A glutamine on a helix of SdhE, an FAD assembly factor from Alphaproteobacteria, offers a binder an amide that can both give and accept hydrogen bonds. To one side lies a loop bearing phenylalanines, and to the other a helical face of valine, leucine and lysine.

The target: MKNNNYKQKLIKKLKYRSIYSGSKESDFILSNFAKKNLNNLSISELESYEKFLTLGDVNIWNWVSKNETTPFFEDQNYVKFILLMRNN

The starting binder, a nanobody: QVQLVESGGGLVRPGGSLRLSCAASGSISGLVVMGWYRQAPGKQRELVARIYSNSGTGYADSVKGRFTISRDNAKNAVYLQMNSLKPEDTAVYYCNALQLTNTVRDYWGQGTQVTVSS

Predicted complex (target, then binder):
């Protein structure tokens, strides 16, 4: 069902959304993450990232930059994304 | 590489208690998040409890107040104390760890069976 063409289209979409995420601070964090990581994510991880972006740039900024305790995310990919963003 | 080995599962009556243990071995530097997941027959695996290296914790609503996750950094072990067990807690319980180096790696144990039955 899902194939390499689907994956490449999803990567393009998510790179664009990462650059234009809403604020200077979140744009910087998200664009750097996308540049380094999106080509190496699985389809499942990319779909998780798409949903992660819907959580809002203010929330993402607070979790990454302020080291705030994150919500209890059932999707562990969200925790992985935040850890990677904090480490970079 | 990191290896995770669970122990402590078994058969227990409703209202009983069990303590699960997960020992981490191998290249264990950077284990910043550890947790317990469970999977009942015919269901998707679900997160039960998570603990961070700074001892921050989180729990699924279904286990709050009954289960306690804890961590012994000296032993590289994580524990799940399960009290007031219900038949709905019957599942295979898996230990999970996230290792942060220049990337994040996921590790999973092979699981331990917990059966809560009369």
């Amino acid at each position: 069902m899902k194939n390499n063409n689907y994956k490449q289209k999803l990567i393009k979409k998510l790179k664009y959304r990462s650059i234009y995420s809403g604020s200077k601070e979140s744009d910087f964090i998200l664009s750097n993450f996308a540049k380094k990581n999106l080509n190496n994510l699985s389809i499942s991880e990319l779909e998780s990232y798409e949903k992660f972006l819907t959580l809002g740039d203010v929330n993402i900024w607070n979790w990454v930059s302020k080291n705030e305790t994150t919500p209890f995310f059932e999707d562990q990919n969200y925790v992985k994304f935040i850890l990677l963003m904090r480490n970079n | 590489q990191v290896q995770l080995v669970e122990s402590g599962g078994g058969l227990v009556r409703p209202g009983g208690s069990l303590r699960l243990s997960c020992a981490a071995s191998g290249s264990i530097s950077g284990l910043v998040v550890m947790g317990w997941y469970r999977q009942a027959p015919g269901k998707q695996r679900e997160l039960v409890a998570r603990i961070y290296s700074n001892s921050g914790t989180g729990y699924a609503d279904s286990v709050k107040g009954r289960f306690t996750i804890s961590r012994d950094n000296a032993k590289n072990a994580v524990y799940l104390q399960m009290n007031s067990l219900k038949p709905e807690d019957t599942a295979v319980y898996y230990c999970n760890a996230l290792q942060l180096t220049n990337t994040v790696r996921d590790y999973w144990g092979q699981g331990t069976q917990v059966t809560v039955s009369s």

All structures and effects on binding described here are computed predictions, not laboratory measurements. Numbering is sequential along each chain and follows no antibody scheme.

At the outset, the binder's Tyr37, Arg50 and Asn96 hydrogen-bond to that glutamine, Gln76. Framework Leu47 rests against target Phe72, while Val32 of CDR1 and Leu98, Leu100 and Val104 of CDR3 cover the helix. Each variant makes one or more swaps in the current lead, the best binder so far.

With leucine in place of Gly58 and valine in place of Thr101, the interface is predicted to bind far worse. Gly58 in CDR2 grazes target Phe72, and the backbone of Thr101 in CDR3 hydrogen-bonds to target Asn87. The variant cannot be placed reliably on the target. Crowding near Phe72 is plausible, but either swap could be responsible.

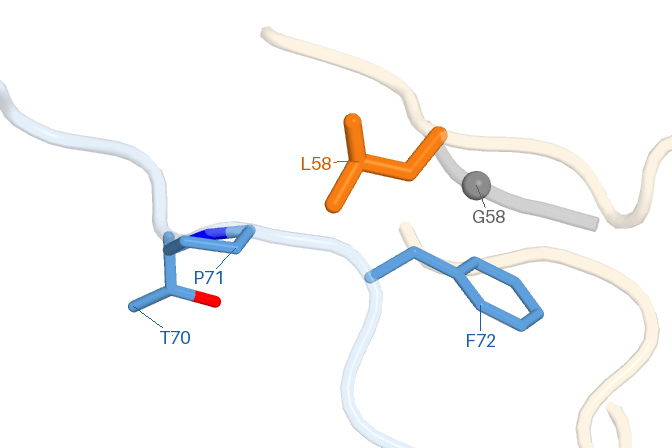
Leucine (orange) in place of Gly58 (gray), with target Thr70, Pro71 and Phe72 (blue). Each close-up shows one of several predicted models, with close polar atoms joined by dashes; the discussion ignores those that don't recur across predictions.

For proline in place of Ser29 and tyrosine in place of Gly58, the computed result is a large loss relative to the current lead. Ser29 in CDR1 has no lasting contact to lose, yet no dependable complex emerges. Proline may distort its loop, or position 58 may lack room for a ring.

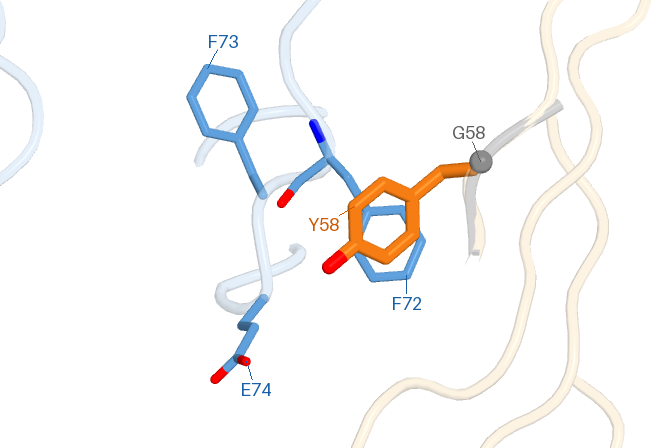
Tyrosine in place of Gly58, laid onto the earlier design's pose, with target Phe72, Phe73 and Glu74.

With valine in place of Tyr59, the predicted affinity improves. Both side chains only brush target Phe72 from CDR2, so the contacts do not explain the gain. This variant becomes the current lead.

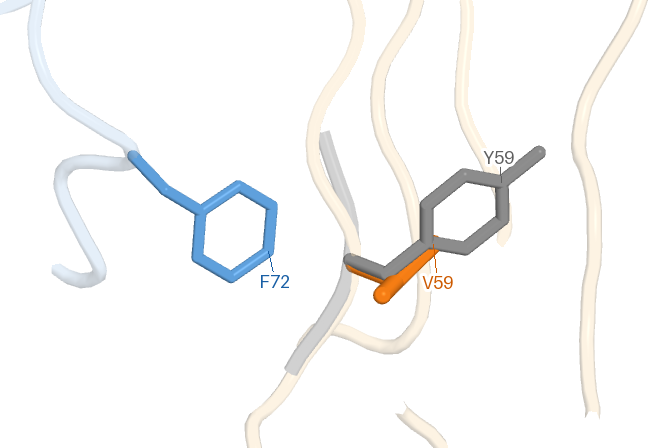
Valine in place of Tyr59, with target Phe72.

Aspartate in place of Gly58 and phenylalanine in place of Asn102 severely undermine the modelled interaction. Asn102 in CDR3 lightly touches target Leu84 and Asn87 in the lead, whereas the variant has no convincing bound position. Suspicion falls again on losing Gly58, whose small size or backbone freedom may matter, though that swap is not isolated.

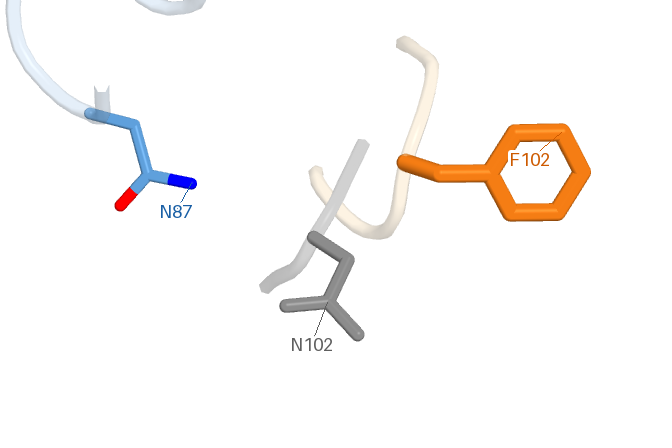
Phenylalanine in place of Asn102, with target Asn87.

With asparagine in place of Gly30 and glutamine in place of Gly56, the nanobody is predicted to bind better. Position 30 in CDR1 makes no steady contact before or after. In CDR2, however, Gln56 reaches target Thr69, which the glycine does not engage. A long polar side chain suits such a loop residue and is the likelier source of the gain. Both swaps are carried forward.

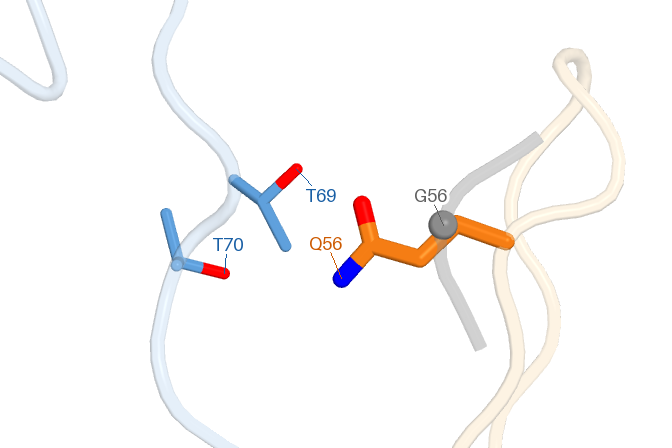
Glutamine in place of Gly56, with target Thr69 and Thr70.

For phenylalanine in place of Ser29, computed binding is about level with the current lead. The ring, like the serine, finds no steady partner on the target. Elsewhere, the binder's Asp106 stops packing against target Lys80, at no evident cost. The swap is not kept.

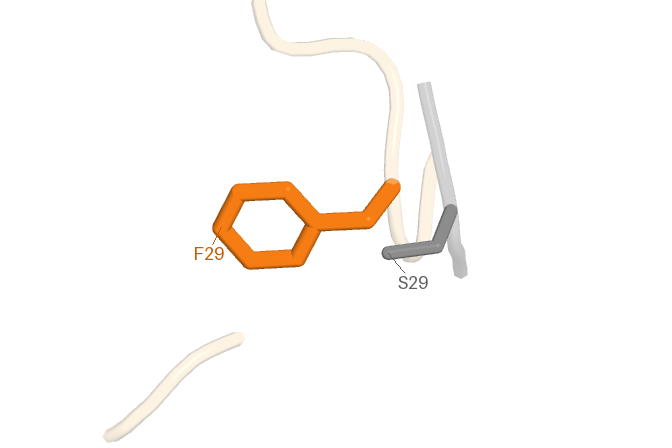
Phenylalanine in place of Ser29, with no target residue near enough to draw.

With tryptophan in place of Tyr52 and glycine in place of Asn54, the predicted affinity improves. Tyr52 in CDR2 hydrogen-bonds to target Thr70, whereas tryptophan lies against target Val79 and Leu83. Covering this nonpolar patch with a broad indole probably outweighs the lost bond. Position 54 has no steady contact either way, though glycine might help the loop adjust. Both swaps join the current lead.

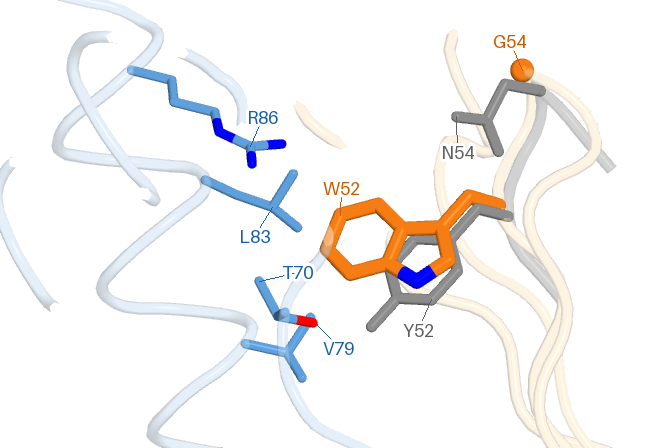
Tryptophan in place of Tyr52 and glycine in place of Asn54, with target Thr70, Val79, Leu83 and Arg86.

Alanine in place of Val32 and glutamate in place of Asp106 reinforce the modelled interaction. Alanine keeps the contact with target Leu83, and its neighbour Val33 now settles against target Val79 and Leu83. In CDR3, glutamate retains aspartate's salt bridge to target Lys80, packs against that lysine and adds a hydrogen bond to target Gln76, presumably through its longer reach. Either swap may contribute, and both are kept.

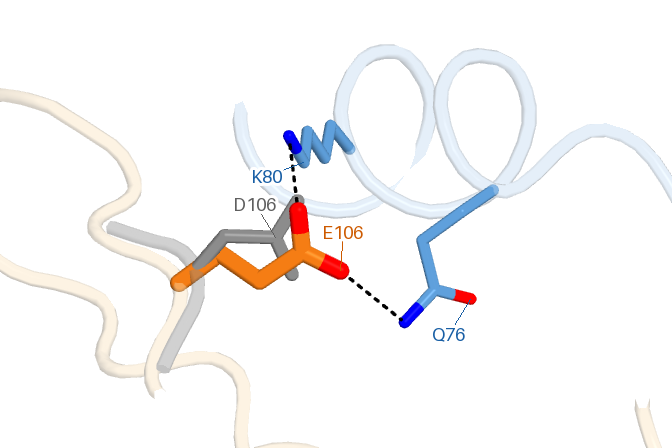
Glutamate in place of Asp106, with target Gln76 and Lys80.

With arginine in place of Asn96, the interface is expected to bind far worse. Asn96 hydrogen-bonds to target Gln76, and this swap alone leaves no trustworthy complex. Arginine is probably too long for the space around the glutamine, and it would bring positive charge near target Lys80.

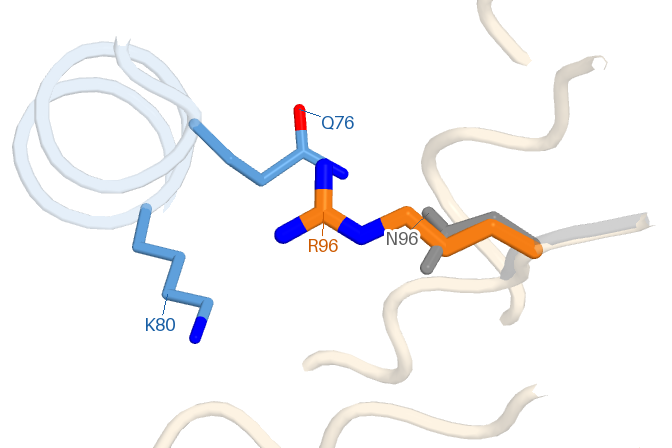
Arginine in place of Asn96, laid onto the earlier design's pose, with target Gln76 and Lys80.

For lysine in place of Arg50 and alanine in place of Thr101, the result is a large loss in predicted binding. Arg50 in CDR2 hydrogen-bonds to the target's Phe73 backbone and to Gln76, and leans on Val79. Lysine keeps the Gln76 bond and meets target Phe72, but gives up the rest. The binder's Val33 also loses target Val79, while Gln56 gains target Thr70. Since Ala101 preserves the backbone bond to target Asn87, the likelier cause is that lysine's amine cannot bridge loop and helix as the branched guanidinium does.

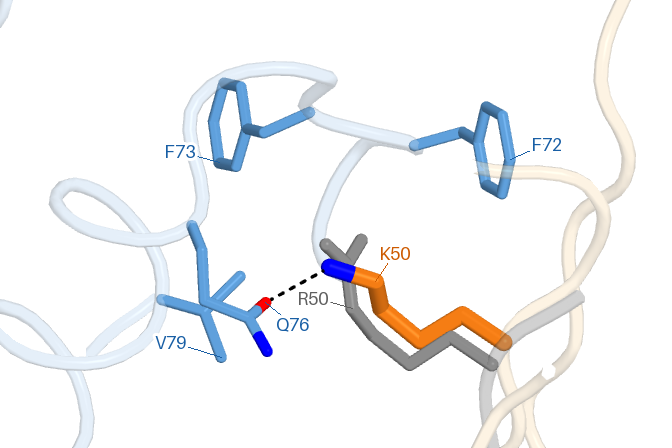
Lysine in place of Arg50, with target Phe72, Phe73, Gln76 and Val79.

With proline in place of Arg50 and phenylalanine in place of Leu98, the computed affinity declines steeply. Leu98 nestles among target Gln76, Val79, Lys80 and Leu83 in the lead, but the variant's placement is uncertain. Proline cannot supply arginine's hydrogen bonds, and phenylalanine may overfill the leucine's seat.

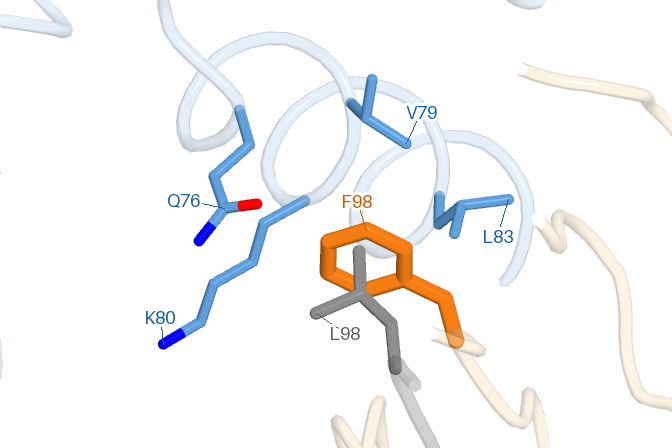
Phenylalanine in place of Leu98, with target Gln76, Val79, Lys80 and Leu83.

Glutamine in place of Leu98 greatly weakens the predicted interaction. Gln98 still touches target Gln76 but lets go of Val79, Lys80 and Leu83, and the binder's Glu106 loses its packing and salt bridge with that lysine. An amide of similar size thus seems a poor substitute for hydrocarbon on this largely nonpolar surface.

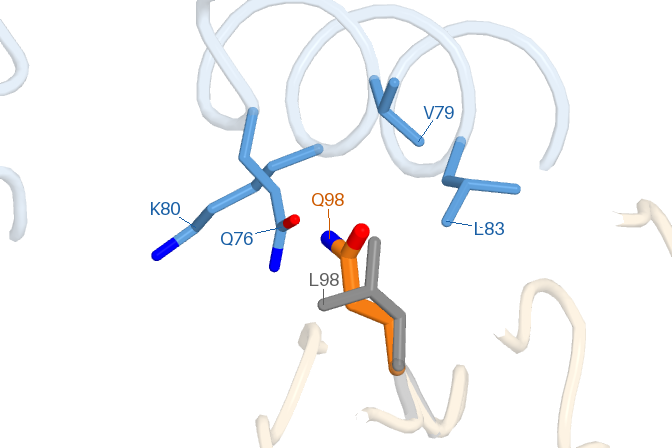
Glutamine in place of Leu98, with target Gln76, Val79, Lys80 and Leu83.

With phenylalanine in place of Val59 and serine in place of Thr101, the nanobody is predicted to bind much as before. Position 59 still only skims target Phe72. Ser101 keeps the bond to target Asn87, which is made by the backbone and so should not require threonine. The current lead stands.

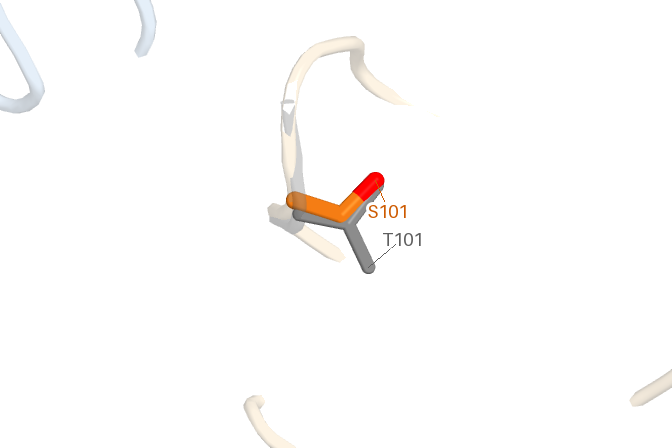
Serine in place of Thr101, with no target residue near enough to draw.

For glutamine in place of Arg50 and glutamate in place of Leu100, computed binding falls far below the current lead. Gln50 rests on target Phe72 without arginine's hydrogen bonds, perhaps for want of reach. Glu100 holds target Leu83 but loses Asn87. The binder's Tyr37 and Ala60 gain packing on target Gln76 and Phe72 respectively, yet Val33 leaves the helix and Val104 parts from target Lys80. The two swaps may share the blame.

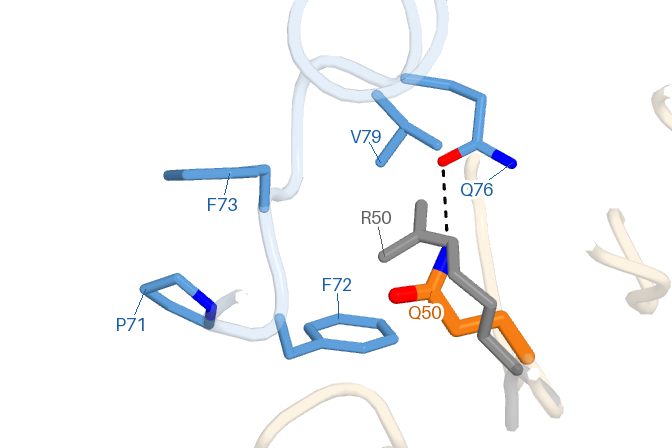
Glutamine in place of Arg50, with target Phe72, Phe73, Gln76 and Val79.

With aspartate in place of Gly58 and arginine in place of Glu106, the predicted affinity drops sharply. No reliable bound arrangement remains. Arginine would set a positive charge against target Lys80, where glutamate forms a salt bridge, but Asp58 also appears in an earlier large loss, so repulsion need not be the cause.

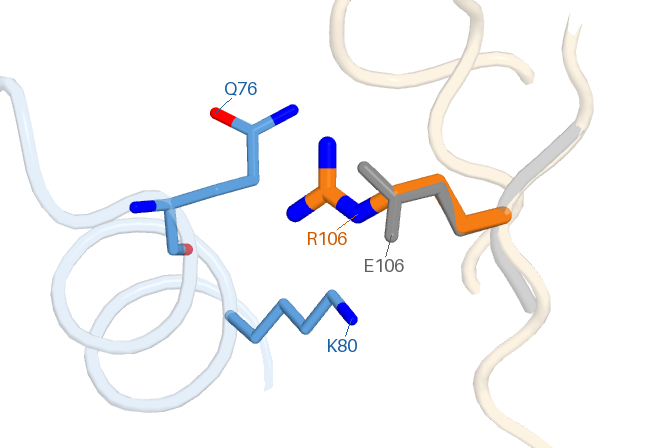
Arginine in place of Glu106, laid onto the earlier design's pose, with target Gln76 and Lys80.

Glycine in place of Arg50 and valine in place of Leu100 badly undermine the modelled interaction. The variant has no well-defined position on the target. Removing the arginine that links target Phe73 and Gln76 is the probable cause, although the shorter valine may also cover target Leu83 and Asn87 less well.

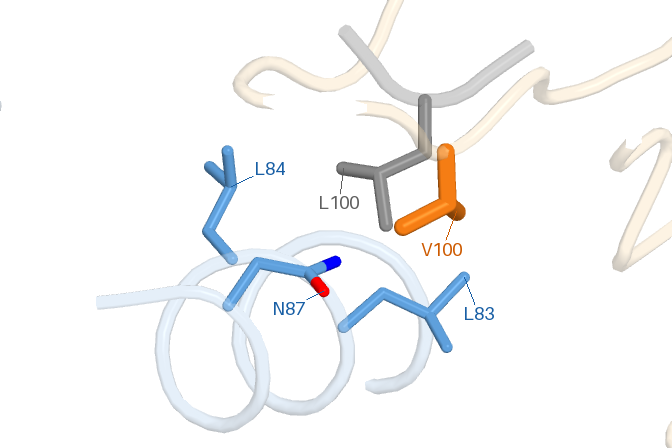
Valine in place of Leu100, with target Leu83, Leu84 and Asn87.

With leucine in place of Ala32, the interface is expected to bind about equally well. Leucine touches target Leu83 as alanine does. The binder's Leu100 loses that same residue and Thr101 loses its bond to target Asn87, suggesting that these contacts are dispensable or that the larger side chain compensates. Alanine stays.

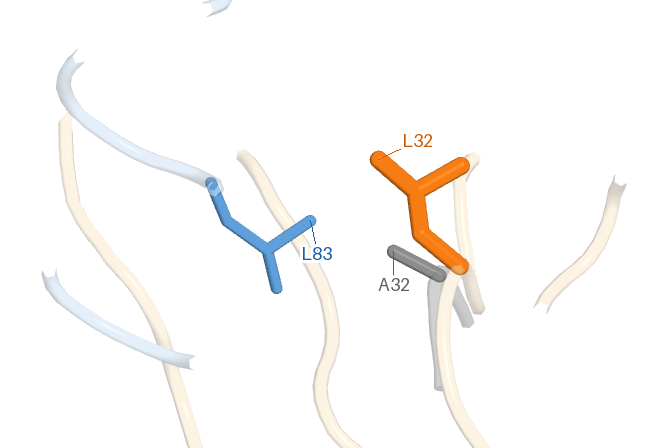
Leucine in place of Ala32, with target Leu83.

For tyrosine in place of Trp52 and leucine in place of Glu106, the prediction is a large loss of binding. Trp52 spans target Thr70, Val79 and Leu83 in the lead, while Glu106 engages target Gln76 and Lys80. The variant yields no credible complex. Because earlier leads accommodate Tyr52, the missing carboxylate is the stronger suspect, though the swaps are not separated.

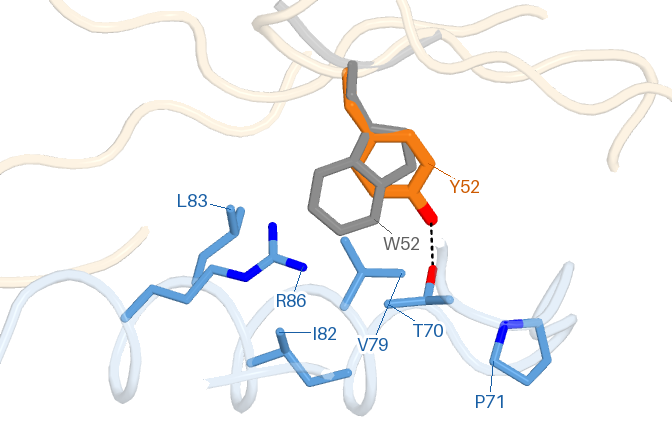
Tyrosine in place of Trp52, with target Thr70, Val79, Ile82 and Leu83.

The best design overall carries Asn30, Ala32, Trp52, Gly54, Gln56, Val59 and Glu106. It is predicted to bind far better than the starting nanobody, and its interface is modelled with confidence.

Its sequence: QVQLVESGGGLVRPGGSLRLSCAASGSISNLAVMGWYRQAPGKQRELVARIWSGSQTGVADSVKGRFTISRDNAKNAVYLQMNSLKPEDTAVYYCNALQLTNTVREYWGQGTQVTVSS

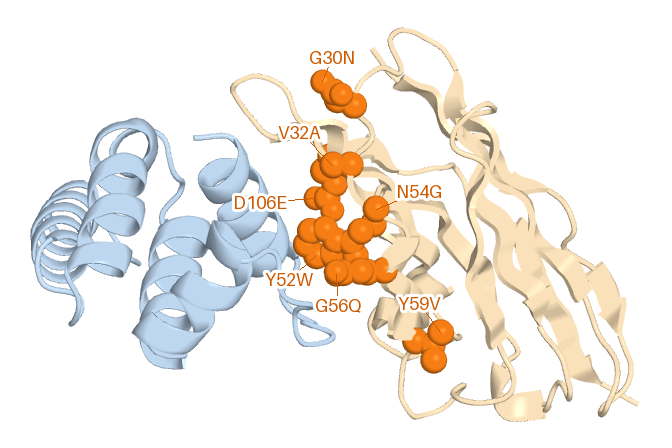
The whole final complex, with the target pale blue, the binder pale orange and side chains that differ from the start as orange spheres.

The predictions favor a binder that surrounds target Gln76 with hydrogen-bonding partners: Tyr37, a compact Asn96, an Arg50 that also reaches the target's Phe73 backbone, and a Glu106 that also pairs with target Lys80. Over target Val79 and Leu83 they favor nonpolar cover, chiefly Leu98, joined by Val33 and a broad ring at position 52. Around the edge, Leu47, Gln56, Leu100 and Val104 extend the contact. Valine is preferred to tyrosine at 59 for no visible reason, and binder positions 29, 32 and 101 tolerate some change.

The clearest things to avoid in the binder are a long cation at 96 and a polar amide at 98. On the less direct evidence of paired swaps, the predictions also argue against replacing Arg50, giving up the acid at 106, or adding a side chain at Gly58.